# Exploring a minibinder's interface with a bacterial carrier domain

The starting design is a 66-residue, three-helix minibinder that lays its first helix across a carrier domain-containing protein from Pseudomonadota. All structures and outcomes here are computed predictions, untested by experiment.

Target sequence: MQHLEAVRNILGDVLNLGERKHTLTASSVLLGNIPELDSMAVVNVITALEEYFDFSVDDDEISAQTFETLGSLALFVEHKLSH

Starting design: SPEEEELKIRFTQLLIGYKIALETGGSEEELERIRRELFPVASELSEEVIRVVERKLRRFEEARAQ

On binder helix 1, L14 rests on target V43, I16 nestles among target I46, V57, D58, D59 and I62, and I20 meets target V42, S63, A64 and F67. Binder Q13, K19 and E23 add hydrogen bonds around these hydrophobic residues. Helix 2 covers target D38, S39 and M40, while K56 on helix 3 forms a salt bridge with target D59.

Each trial modifies the current lead, and its replacements carry forward only if the prediction improves.

## Trial 1: I20K/E30N/K56R

These replacements affect I20 in its largely hydrophobic site, E30 against target S39, and K56 at target D59. Predicted affinity falls. The binder adopts a different pose, with K20 reaching target S56 and D58, and R56 hydrogen bonding to target N44. The cost of burying lysine's charge may drive the move.

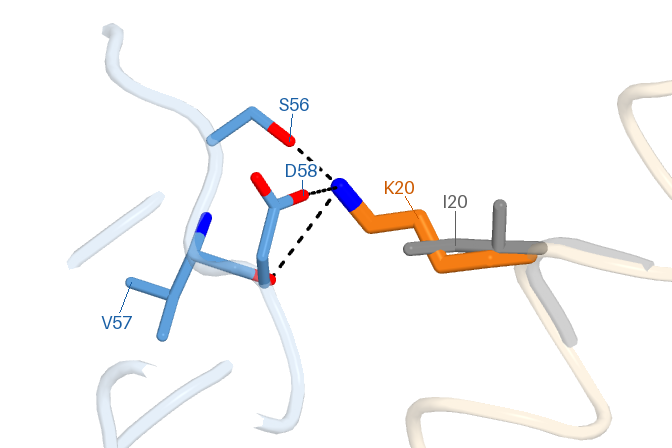
I20K near target S56, V57 and D58, with the old binder laid onto the new pose, the old side chain gray, the new one orange and target residues blue. These views use one predicted model apiece and draw its polar contacts as dashes; the text counts only contacts that most of the models share.

## Trial 2: E23H/E37Y

Binder E23 lies against target S63 and hydrogen bonds to the backbone of target A64, while E37 only grazes target M40. The pair of replacements is predicted to be severely damaging. No reliable pose emerges, so contacts cannot explain the loss, though both rings may fit poorly.

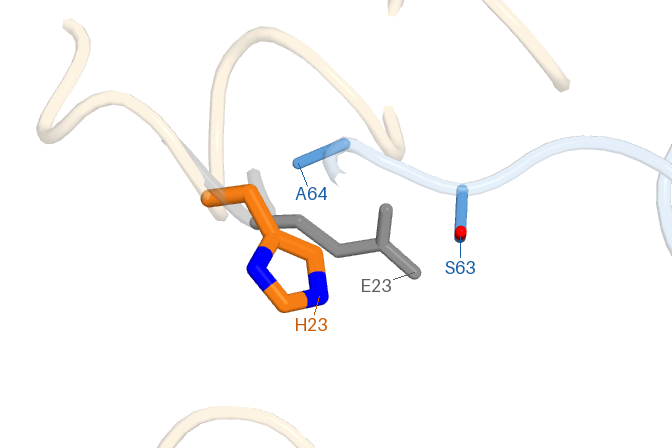
E23H beside target S63 and A64.

## Trial 3: K19V/I34T

Binder K19 hydrogen bonds to the target backbone at D59 and I62, and I34 leans on target S39. Predicted affinity falls sharply, and the binder's placement becomes uncertain. Valine cannot supply lysine's side-chain hydrogen bonds, a plausible cause, although I34T may contribute.

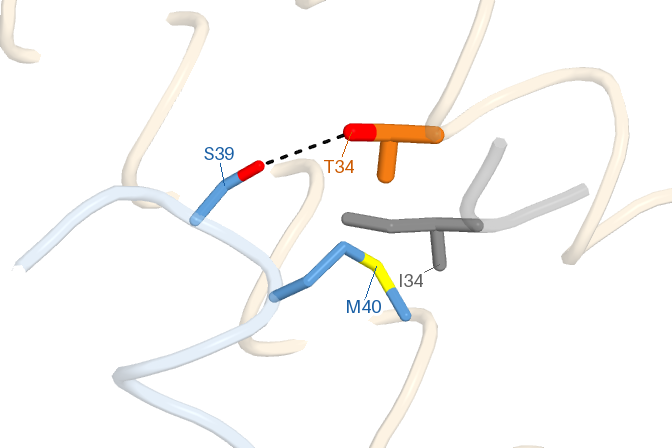
I34T beside target S39 and M40.

## Trial 4: K8R/A21G

Binder K8 has no lasting target contact, and A21 just brushes target S39. The change is predicted to be advantageous, and this design becomes the current lead. R8 and G21 behave much like their predecessors, leaving the gain unexplained by their contacts. Losing a methyl group might allow a closer fit.

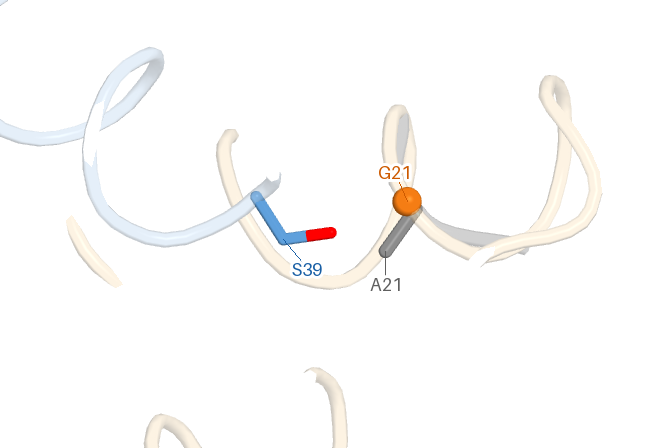
A21G beside target S39.

## Trial 5: L14F/I16P/E30K

Binder L14 covers target V43, I16 sits between target I46 and the neighboring loop, and E30 now touches target D38 and hydrogen bonds to target S39. Replacing them is predicted to weaken binding greatly. The model finds no dependable arrangement. Proline probably disrupts the main binding helix, but its effect is not isolated.

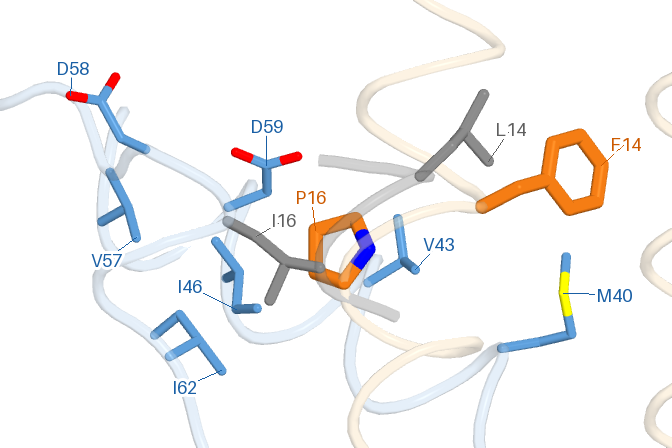
I16P and L14F among target M40, V43, I46, D58, D59 and I62.

## Trial 6: P2E/I20V/T24A

Binder P2 is off the interface, I20 occupies the site by target V42 and F67, and T24 skims target L31 and A64. Predicted affinity rises, and all three replacements enter the current lead.

V20 keeps isoleucine's partners and A24 settles against target L31, although binder E30 loses its bond to the backbone of target S39. Smaller nonpolar side chains may seat this end of the helix better.

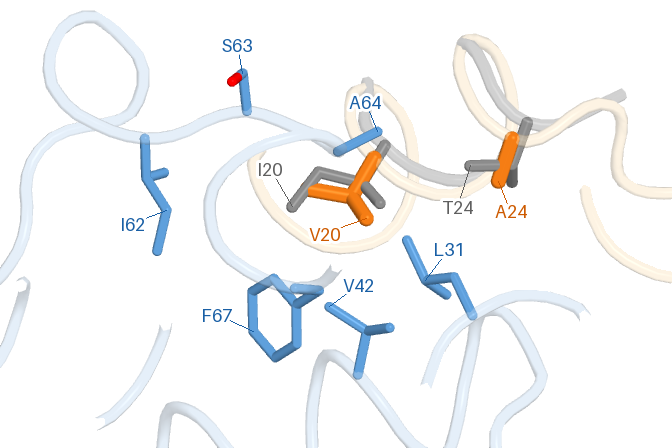
I20V and T24A with target L31, V42, S63, A64 and F67.

## Trial 7: E5R/E23Q/I34V

Binder E5 makes no consistent contact, E23 bonds to the backbone of target A64, and I34 meets target S39. The combination is predicted to be tolerated, with no clear gain, so it is not kept. Q23 retains the bond and fits against target A64, while V34 also reaches target M40. Extra contacts need not mean a better design.

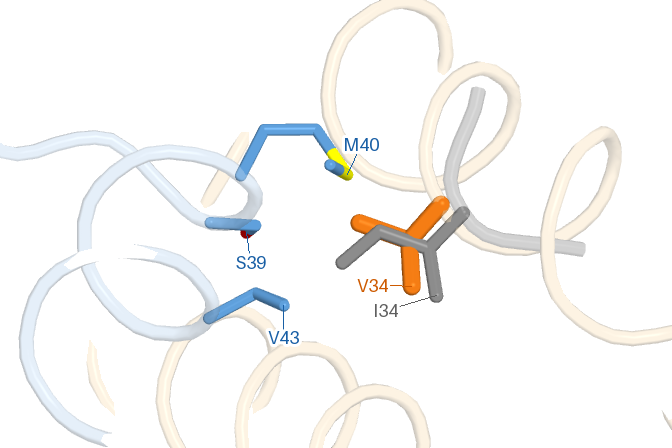
I34V near target S39, M40 and V43.

## Trial 8: L15F/F60L

Binder L15 and F60 both rest against target D59. Swapping their side chains is predicted to weaken binding. F15 keeps its contact, but L60 does not, and binder I16 loses touch with target D58. The aromatic ring seems better placed at position 60.

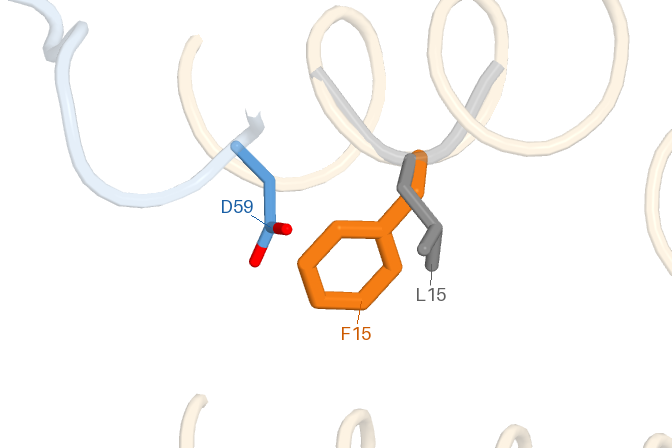
L15F beside target D59.

## Trial 9: E23S/E37W

Binder E23 holds the backbone of target A64, while E37 lies at the fringe of target M40. Predicted affinity falls steeply. S23 loses the hydrogen bond, W37 gains no real contact, and binder F60 leaves target D59. Serine is probably too short, although both trials with an aromatic residue at 37 fare badly, so either position could be responsible.

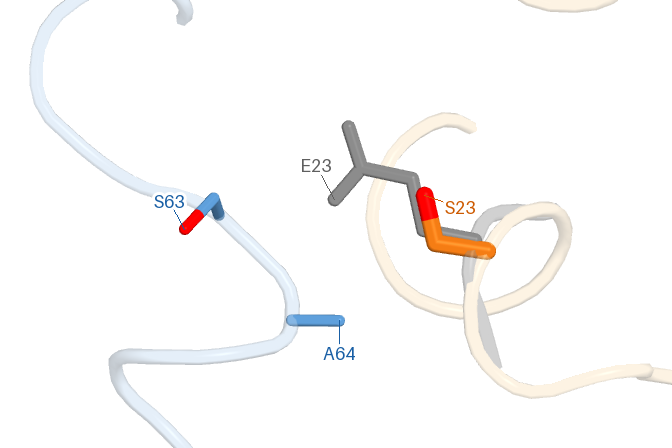
E23S beside target S63 and A64.

## Trial 10: F11A/E23Q

Binder F11 has no regular target partner, and E23 again starts with its bond to target A64. These replacements are predicted to strengthen binding, and both join the current lead.

Q23 keeps the bond and lies snugly against target A64, while A11 stays off the interface. A neutral amide may suit this acidic target, but E23Q brought no net gain in trial 7. Either F11A helps indirectly or the earlier companions masked a benefit.

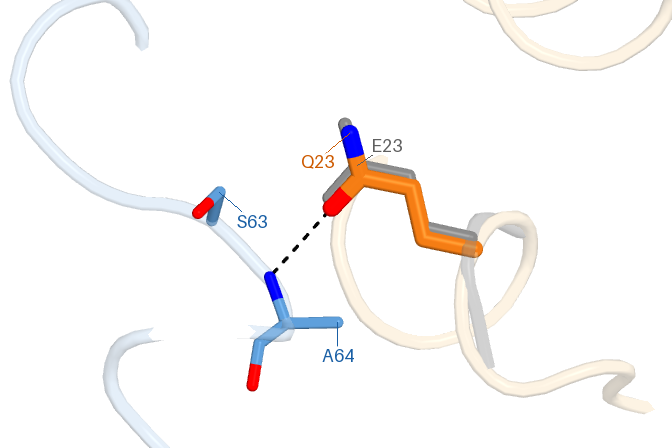
E23Q beside target S63 and A64.

## Trial 11: I34V/L57K/R59A

Binder I34 contacts target S39, whereas L57 and R59 on helix 3 do not engage the target. The set is predicted to be damaging. V34 adds target M40, as in the tolerated trial 7, so suspicion falls on helix 3. Lysine in place of leucine might unsettle the binder's own packing.

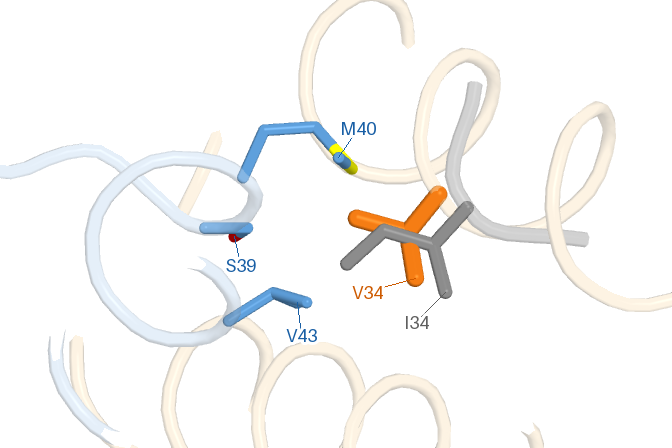
I34V with target S39, M40 and V43.

## Trial 12: K19R/K56R

Binder K19 bonds to the target backbone at D59 and I62 and touches target S63, while K56 lies along target D59 in a salt bridge. Predicted affinity falls. The arginines preserve the polar bonds but lose the close packing against target S63 and D59. Lysine's slimmer tip may fit this loop better.

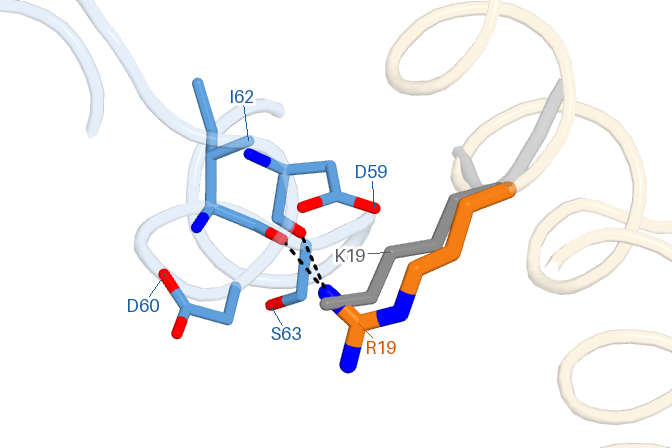
K19R near target D59, D60, I62 and S63.

## Trial 13: T12G/L15K/E30H

Binder T12 rests on target D58, L15 now only brushes target D59, and E30 hydrogen bonds to the side chain and backbone of target S39. The replacements are predicted to be highly damaging. With no trustworthy pose, the cause is unclear, though glycine at 12 could loosen helix 1.

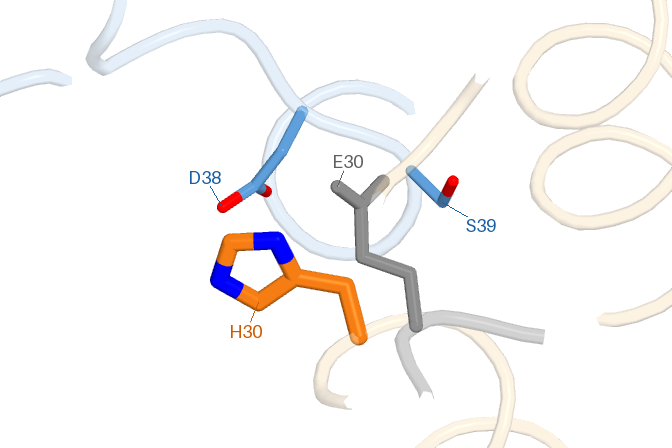
E30H beside target D38 and S39.

## Trial 14: Q13R/E30G

Binder Q13 hydrogen bonds to target T47 and E50, and E30 to target S39. Predicted affinity holds about level, and the current lead stays. R13 remains against target T47 and forms a salt bridge with target E50, while G30 hardly reaches the target. The new bridge may offset the lost bonds, or E30's bonds may matter little.

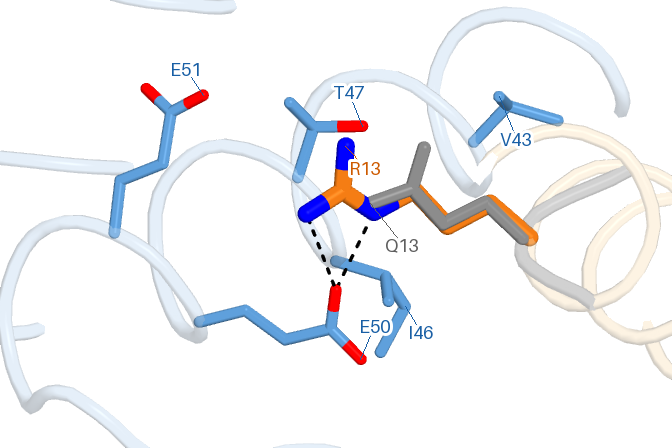
Q13R near target V43, I46, T47, E50 and E51.

## Trial 15: G21Y/A24S

Binder G21 sits lightly by target S39, and A24 meets target L31. This pair is predicted to weaken binding. Y21 reaches target D38 and S39, and S24 keeps its contact. However, binder V20 and Q23 no longer fit against target A64, and binder E30 ends up near the like-charged target D38. The bulky ring plausibly shifts the helix.

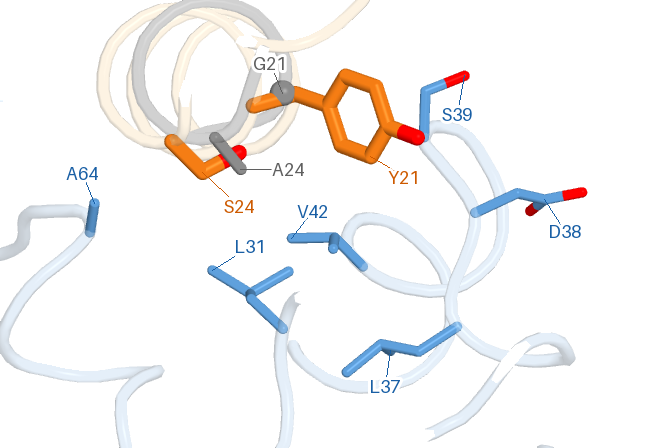
G21Y and A24S among target L31, D38, S39, V42 and A64.

## Trial 16: G17T/L31I

Binder G17 faces target S39, V42 and V43 with only faint contact, and the binder's own L31 grazes target S39. Predicted affinity falls a long way. T17 presses on target S39 and M40, I31 has no stable contact, and binder Q13 loses its bonds to target T47 and E50. Glycine may provide clearance that a branched side chain removes.

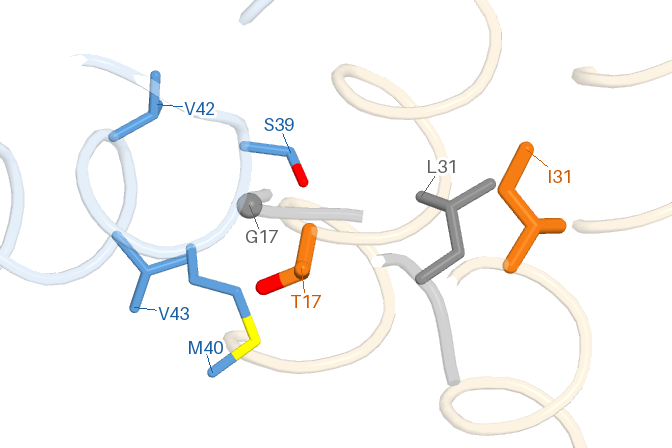
Binder G17T and L31I near target S39, M40, V42 and V43.

## Trial 17: R10K/Q13F/F60K

Binder R10 skims target M40, V43 and T47, Q13 bonds to target T47 and E50, and F60 leans on target D59. Together the replacements are predicted to weaken binding severely. No convincing pose remains to explain why. Unlike glutamine or arginine, phenylalanine offers target E50 no polar partner, and removing F60 also accompanied a loss in trial 8.

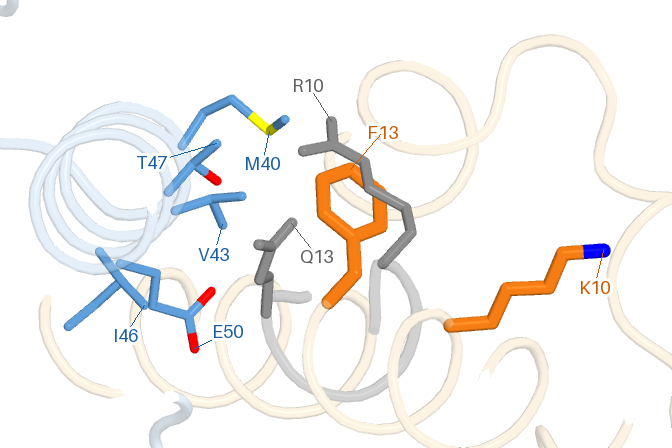
Q13F and R10K near target M40, V43, T47 and E50, with the variant laid onto the earlier design's pose.

## The final design: P2E/K8R/F11A/I20V/A21G/E23Q/T24A

The best design comes from trial 10 and includes the replacements from trials 4 and 6. Its interface is confidently modelled, and it is predicted to bind far better than the start.

Final sequence: SEEEEELRIRATQLLIGYKVGLQAGGSEEELERIRRELFPVASELSEEVIRVVERKLRRFEEARAQ

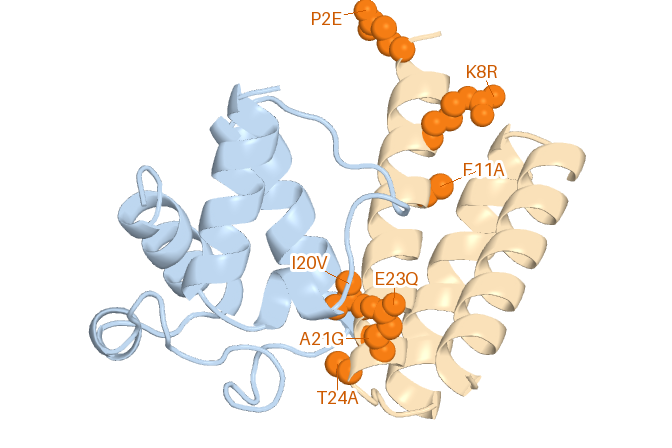
The final complex, with the target pale blue, the binder pale orange and side chains that differ from the start as orange spheres.

## What this target wants from a binder

The predictions favor a close-fitting helix with an aliphatic center: binder L14 on target V43, I16 between target I46 and I62, and V20 by target V42 and F67. Small residues accompany them, with glycine at 17 and 21 and alanine at 24.

Around that center, the favored designs offer target T47 and E50 a hydrogen bond donor at 13, either glutamine or arginine, and reach the backbone of target A64 with glutamine or glutamate at 23. Binder K19, K56 and F60 hold the acidic loop around target D59. Binder E30 and I34 cover target S39, with some apparent room for variation.

Because the replacements come in groups, individual preferences remain inferences. The predictions argue against charge at 20, proline at 16, bulk at 17 or 21, aromatic rings at 37, exchanging both loop-binding lysines for arginine, and side chains that cannot keep the polar contacts at 13, 19 and 23.